The target was a DUF982 domain-containing protein from an unclassified Mesorhizobium.

Target sequence: MDHAHAISLVTMARHAWLNGFPITADVYMRQALRCANRLRDGRYKRQIFVIRNKMRPRVAAALSPSPVGV

Starting antibody Fv: VH: QVQLQQWGAGLLKPSETLSLTCGVYGESISGYYWSWVRQPPGKRLEWIGEILPGTPGDYHPSLKSRVTISLDMSKNQFSLNLTSVTAADTAVYFCARELDDGTPSLGPWGQGTLVTVSS VL: DIQMTQSPSFVSASVGDRVTITCRASQGISKYLAWYQQKPGKAPKLVIYAASNLQSGVPSRFSGSGSGTEFTLTISSLQPEDFATYYCQHVAGGGSFGQGTKLEIK

Computed backbone of the complex, before any changes:
């Protein structure tokens, strides 16, 4: 419900990312998307989505050779 | 109190498309992540994917090429489509919602639907 | 890549016993872990979220602890309704489940 909270989550994601914790960074971005969605801020939601997508190859690599659910 | 009710065809032939629907009662579908999870007989639970309204779904890599999760905001429903099924897709399928506070855990669950793919 | 390994896979115990189930992650997941209880033919029910928080409506005899890679679920005094299969799940980036721990009556 609060833009400040969404910005804080993105900031925490950035710090986690820069410190070599891509999985933690992705969890923060997932929560930021949720927050922006509840605020109905379509532009900010798209910005968060784009940033998260750029992170995804490294997040996937951190999960490789993948926890494929079996 | 939110409730999830599932429905869809439970018997499929190889190569068909699995299609299940989850109806949400007692609250709006908007504002939450909605998930599908499956459990092959006698095996562990397997996360399929999730969707936040207004964004593309996020899917387990092993299923990503075959799976789509969709929402129907007017009916307050979300659905699972899994194409090109084989016997390996035989499982009980569950829909679920994230916790109220947004913790990524799965709180409310649907009742489950057994889907059998004949060989 | 984050594999969740539960131990033991099987517990035989009596009503009143204290039971501890362990879940180990192949890499650090902070506190992004949930515990579920599942009875045959039923959907799972959330017991513990964020490693140590008791879900609403779950009896206080259930508790969770741990962070990083090692997590435990403890039932302090088993009741007849606690005999079920228990699963852990990491909830960091999608979410793998452990293979389950079946808790049976001795």
């Amino acid at each position: 419900m609060d833009h400040a909270h969404a910005i804080s989550l993105v900031t925490m994601a950035r710090h986690a990312w820069l410190n070599g914790f891509p999985i933690t960074a992705d969890v923060y971005m997932r929560q930021a998307l949720r927050c922006a969605n509840r605020l109905r801020d379509g532009r900010y939601k798209r910005q968060i989505f784009v940033i998260r997508n750029k992170m995804r190859p490294r997040v996937a690599a951190a999960l490789s050779p993948s926890p494929v659910g079996v | 109190q939110v409730q999830l009710q599932q429905w869809g065809a439970g018997l499929l032939k190889p190569s068909e498309t699995l299609s299940l629907t989850c109806g949400v009662y007692g609250e709006s579908i908007s504002g939450y992540y909605w998930s599908w999870v499956r459990q092959p007989p006698g095996k562990r639970l397997e996360w399929i994917g999730e969707i936040l309204p207004g964004t593309p779904g996020d899917y387990h890599p092993s299923l990503k090429s075959r799976v789509t999760i969709s929402l129907d905001m007017s009916k307050n429903q979300f659905s699972l489509n899994l194409t090109s099924v084989t016997a390996a897709d035989t499982a009980v399928y569950f829909c679920a919602r994230e916790l109220d506070d947004g913790t990524p855990s799965l709180g409310p669950w649907g009742q489950g639907t057994l889907v059998t793919v004949s060989s | 890549d984050i594999q969740m390994t539960q131990s033991p896979s099987f517990v035989s115990a009596s009503v009143g016993d204290r039971v501890t189930i362990t879940c180990r992650a192949s890499q650090g997941i902070s506190k992004y872990l949930a515990w579920y209880q599942q009875k045959p033919g039923k959907a799972p029910k959330l017991v513990i979220y964020a490693a140590s928080n008791l879900q609403s409506g779950v009896p206080s005899r259930f508790s969770g602890s741990g962070s990083g890679t090692e997590f435990t679920l403890t039932i302090s005094s088993l009741q007849p309704e606690d005999f079920a299969t228990y699963y852990c799940q990491h909830v960091a980036g999608g979410g793998s489940f452990g293979q389950g721990t079946k808790l049976e009556i001795k």

All structures and effects on binding described here were computed, and none was measured.

## Candidate 1

The substitutions were G to L at position H:54 and G to K at position L:93 (H: and L: mark the sequentially numbered heavy and light chains; target residues have no prefix). H:G54 had only grazed K45, and L:G93 had grazed D26 and L63. The pair was predicted to be neutral, so the starting design remained the template. In an altered pose, H:L54 lay against R43 and Y44, while L:K93 just reached L18.

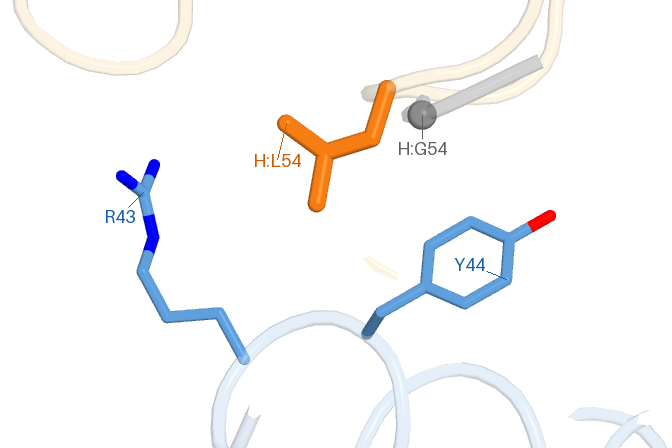
G to L at position H:54 beside R43 and Y44, with the old binder overlaid on the new pose (old side chain gray, new orange, target blue). Throughout, dashed lines are the polar contacts of just the one model drawn; the text follows the consensus of the predictions, so the two can differ.

## Candidate 2

L to I at position H:52 came with G to Y at position L:93. The leucine had rested on L33, R34 and N37, while the glycine offered little contact. Predicted affinity increased, and this became the template. H:I52 kept the same partners, and L:Y93 packed against R56, V59 and L63. The ring's added coverage plausibly helped, although neither substitution was tested alone.

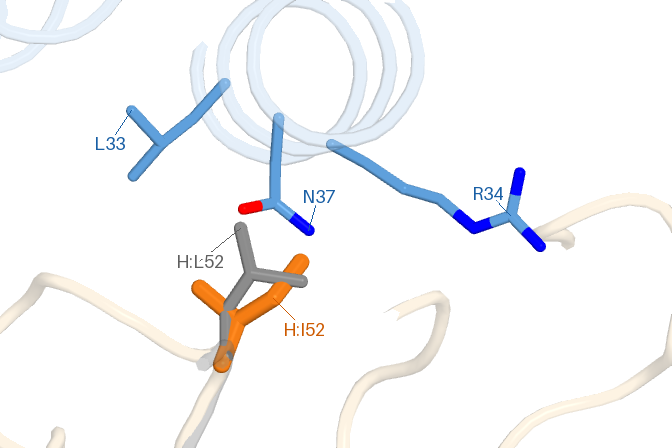
L to I at position H:52, with L33, R34 and N37.

## Candidate 3

T to L at position H:55 replaced a residue touching L33 and F49. Predicted binding was stronger, and the leucine was carried forward. It held those contacts and added K45, suggesting that a larger nonpolar side chain filled this largely hydrophobic patch better.

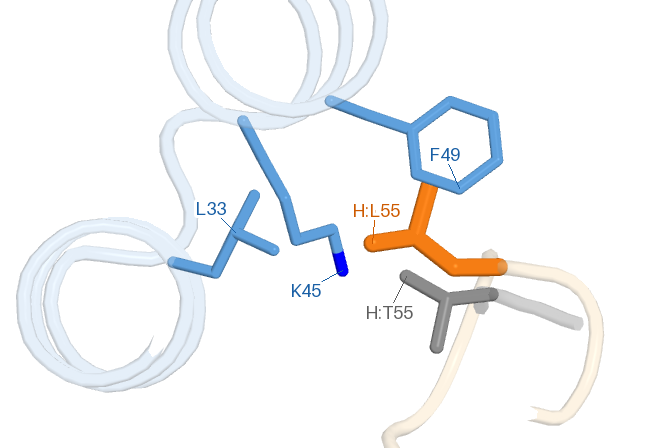
T to L at position H:55, with L33, K45 and F49.

## Candidate 4

P to I at position H:53 was paired with D to S at position H:58. The proline's backbone had hydrogen-bonded to K45, and the aspartate had formed a salt bridge with R56. The calculation strongly disfavored the pair and produced no reliable pose. Lost charge pairing or a loosened loop could have been responsible.

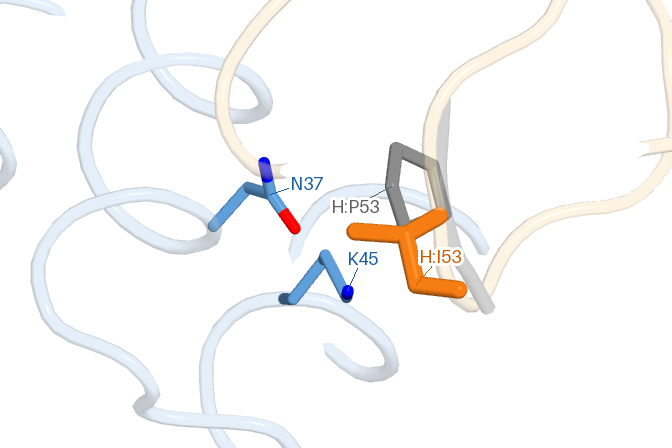
P to I at position H:53, overlaid on the template's pose, with N37 and K45.

## Candidate 5

This candidate combined G to Q at position H:31 with I to S at position H:52. The glycine's backbone had hydrogen-bonded to R38, and the isoleucine had packed against R34 and N37. Predicted affinity decreased sharply. H:Q31 only brushed N37 and R40, H:S52 hydrogen-bonded to K45, and H:Y33 traded packing on R30 for K45. Serine may have been too small and polar here, but the glutamine could also have contributed.

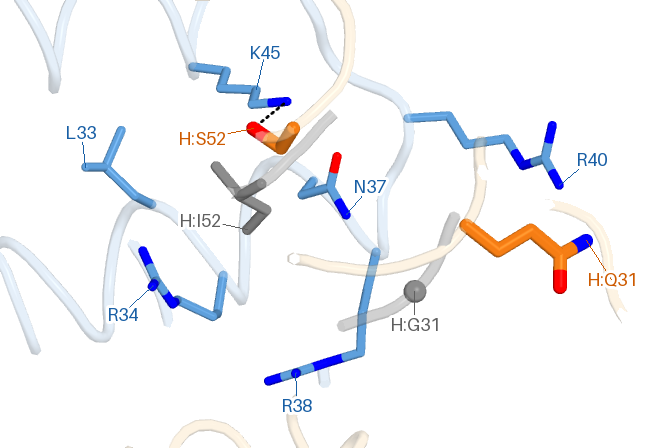
I to S at position H:52 and G to Q at position H:31, with L33, R34, N37, R38, R40 and K45.

## Candidate 6

D to E at position H:58 and E to G at position H:98 altered salt-bridging residues: H:D58 had paired with R56, and H:E98 with R30 and R34. Predicted binding was much weaker, and the complex could not be modelled with confidence. Removing the charge beside R30 and R34 was a likely cause, though the longer acid at H:58 may also have fitted poorly.

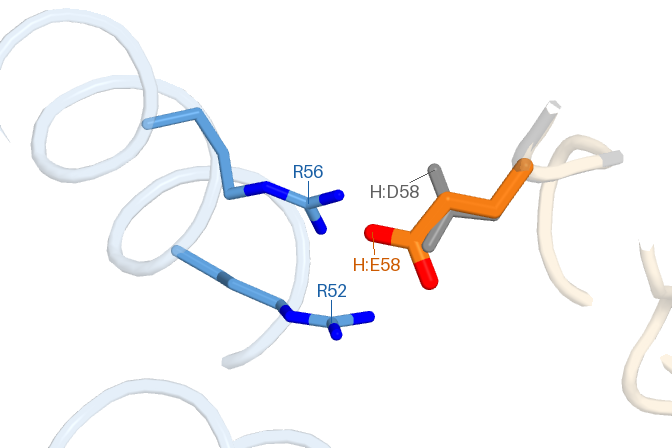
D to E at position H:58, overlaid on the template's pose, with R52 and R56.

## Candidate 7

L to Y at position H:99 and D to R at position H:101 changed CDR-H3 residues that had only skimmed R34. Together they were predicted to be highly deleterious. No dependable pose emerged, but turning an acid into a base near the target's arginines may have caused repulsion, and the tyrosine may have crowded the loop.

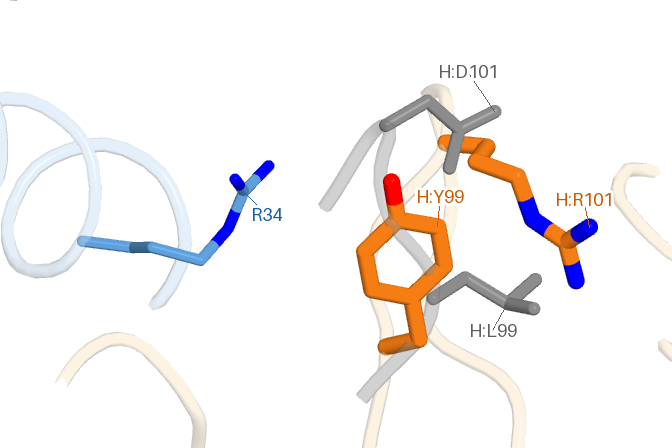
L to Y at position H:99 and D to R at position H:101, with R34.

## Candidate 8

G to D at position H:31 accompanied a reversion, I to L at position H:52. The glycine had bonded to R38 through its backbone, and the isoleucine had contacted R34 and N37. The calculation favored this pair, and both entered the template. H:D31 formed a salt bridge with R40, which also gained a hydrogen bond from H:S30, while H:L52 sat against L33 and N37. The acid probably suited this basic patch, though its effect was not separated from the reversion's.

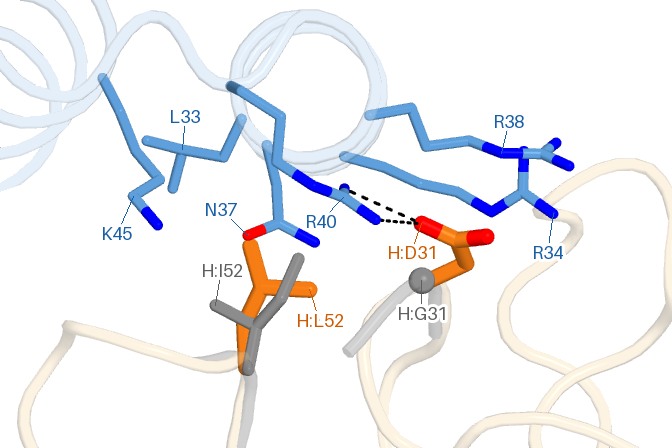
I to L at position H:52 and G to D at position H:31, with L33, R34, N37, R38, R40 and K45.

## Candidate 9

L to V at position H:52 was combined with G to R at position H:102. The leucine had covered L33 and N37, and the glycine had lightly touched Q31 and R34. Predicted affinity decreased greatly, leaving no trustworthy pose. Valine may have been too short, or arginine too bulky and positive beside R34.

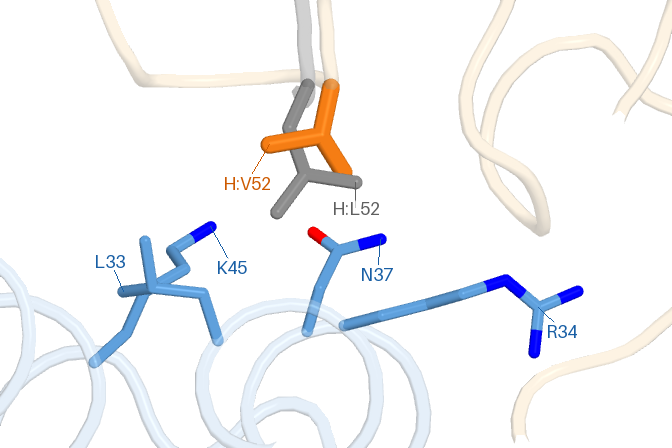
L to V at position H:52, with L33, R34, N37 and K45.

## Candidate 10

Y to V at position H:32 and D to E at position H:101 replaced residues in marginal contact with R34. Predicted binding was weaker. H:V32 packed against R34, while H:E101 stayed peripheral. Nearby, H:S30 lost its hydrogen bonds to N37 and R40, but other polar contacts formed, so the contacts gave no clear explanation.

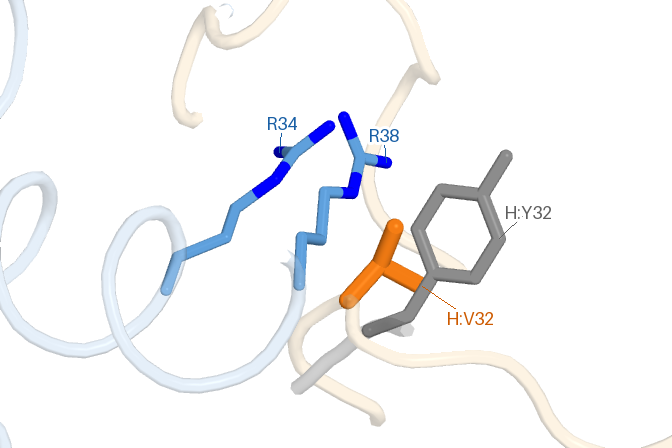
Y to V at position H:32, with R34 and R38.

## Candidate 11

The light chain received S to G at position L:30 and Y to F at position L:32. The serine had made no lasting contact, and the tyrosine had leaned on T24 and V27. Predicted affinity was essentially unchanged, and the template was retained. L:G30 remained unengaged and L:F32 kept the same packing, suggesting that the hydroxyl mattered little.

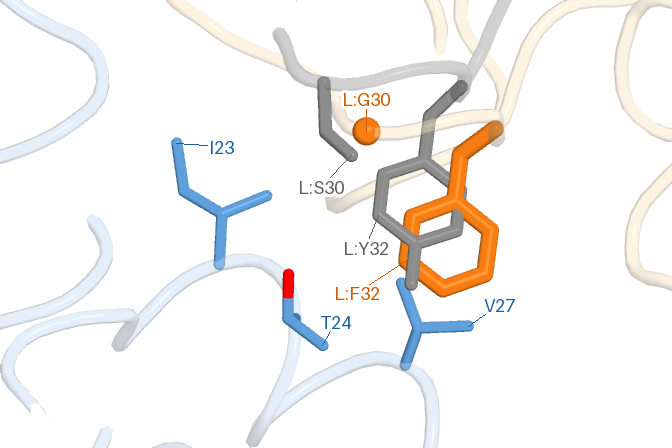
Y to F at position L:32 and S to G at position L:30, with I23, T24 and V27.

## Candidate 12

P to T at position H:104 removed a ring that had rested on V27. The substitution was predicted to be deleterious. Threonine scarcely reached R30, H:Y33 and H:E98 stopped packing against R34, and the salt bridge from H:E98 to R34 disappeared. Proline had probably held CDR-H3 in a shape that supported those contacts.

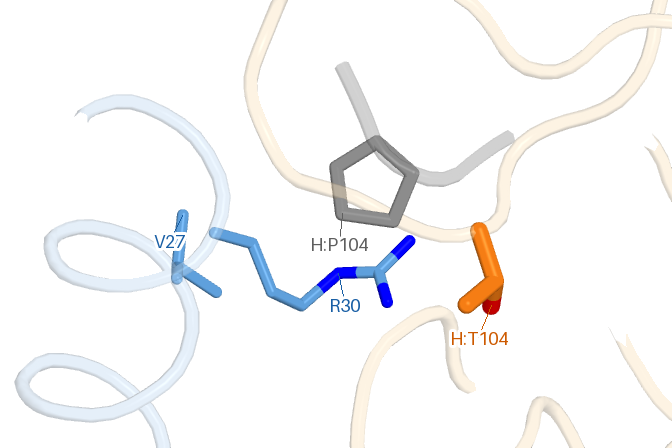
P to T at position H:104, with V27 and R30.

## Candidate 13

L to P at position H:99 came with G to P at position L:95. The leucine had grazed R34, and the glycine had no consistent target contact. Predicted binding was stronger, and both prolines joined the template. Neither made a new contact, and L:D1 lost a backbone hydrogen bond with L63, so contacts did not explain the gain. Stiffening of either loop was one possibility.

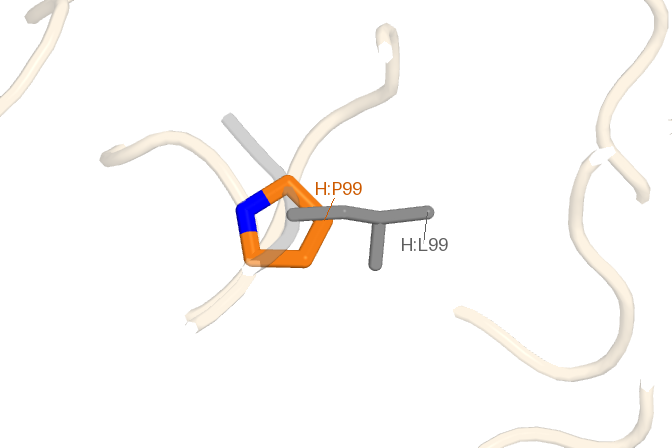
L to P at position H:99, with no target residue near enough to draw.

## Candidate 14

E to I at position H:98 replaced a glutamate that had both packed against R34 and formed a salt bridge with it. Predicted affinity decreased steeply. Isoleucine made only glancing contact with R30, and new salt bridges from H:D100 to R34 and R38 did not compensate. This lone substitution suggested that the arginines needed an acid at this particular position.

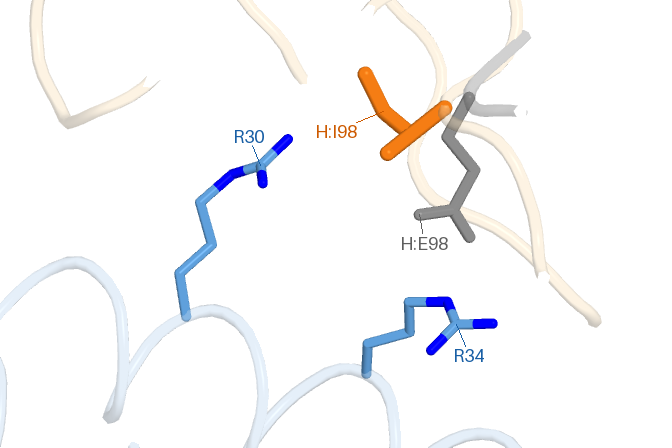
E to I at position H:98, with R30 and R34.

## Candidate 15

P to Y at position H:53 was joined by D to G at position H:58. The proline's backbone had bonded to K45, and the aspartate had paired with R56. This candidate was heavily disfavored by the calculation. H:Y53 preserved the backbone bond, whereas H:G58 lost touch with the target. As in candidate 4, the missing salt bridge was a plausible cause that could not be separated from the loss of proline.

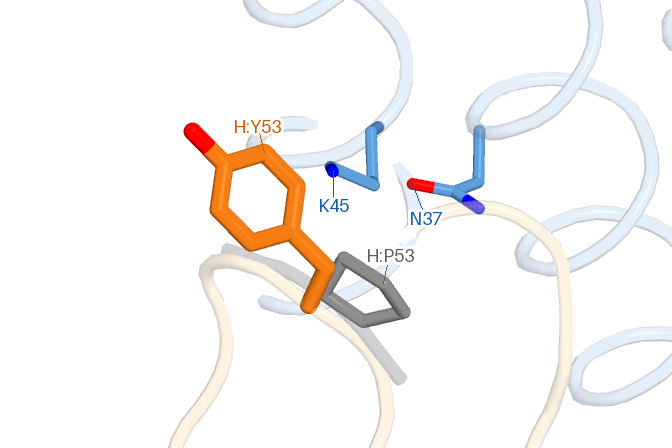
P to Y at position H:53, with N37 and K45.

## The resulting design

Candidate 13 was the best overall, with far stronger predicted binding than the start. It carried the new residues H:D31, H:L55, H:P99, L:Y93 and L:P95.

Final sequence: VH: QVQLQQWGAGLLKPSETLSLTCGVYGESISDYYWSWVRQPPGKRLEWIGEILPGLPGDYHPSLKSRVTISLDMSKNQFSLNLTSVTAADTAVYFCAREPDDGTPSLGPWGQGTLVTVSS VL: DIQMTQSPSFVSASVGDRVTITCRASQGISKYLAWYQQKPGKAPKLVIYAASNLQSGVPSRFSGSGSGTEFTLTISSLQPEDFATYYCQHVAYGPSFGQGTKLEIK

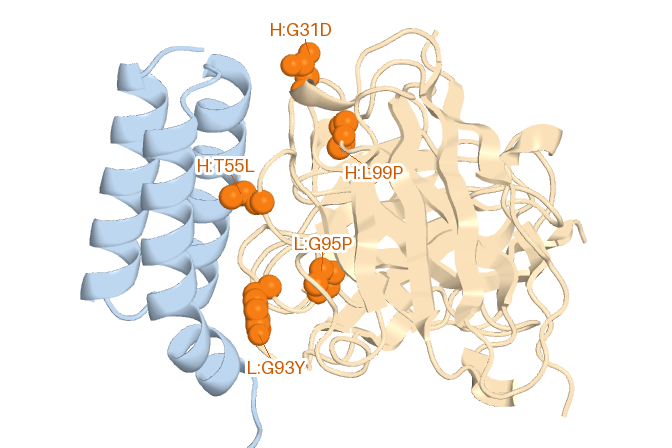
The final complex, with the target pale blue, the binder pale orange and side chains differing from the start as orange spheres.

The predictions favored acids facing the target's arginines: H:E98 at R34, H:E50 at R30, H:D31 at R40 and H:D58 at R56. The evidence was clearest for H:E98, while H:E50 was never varied. They also favored substantial nonpolar or aromatic side chains alongside these charges: leucine at H:55 against L33 and F49, leucine or isoleucine at H:52, tyrosine at L:93 over V59 and L63, and tyrosine or phenylalanine at L:32. H:Y33, also never varied, packed against R30 and R34. Proline was preferred to threonine at H:104, and prolines at H:99 and L:95 were favored as a pair.

The calculation argued against removing the acid at H:98 or replacing H:P53 and H:D58 together. Small side chains at H:52 and arginines at H:101 or H:102 also looked best avoided, although each was seen only alongside another substitution.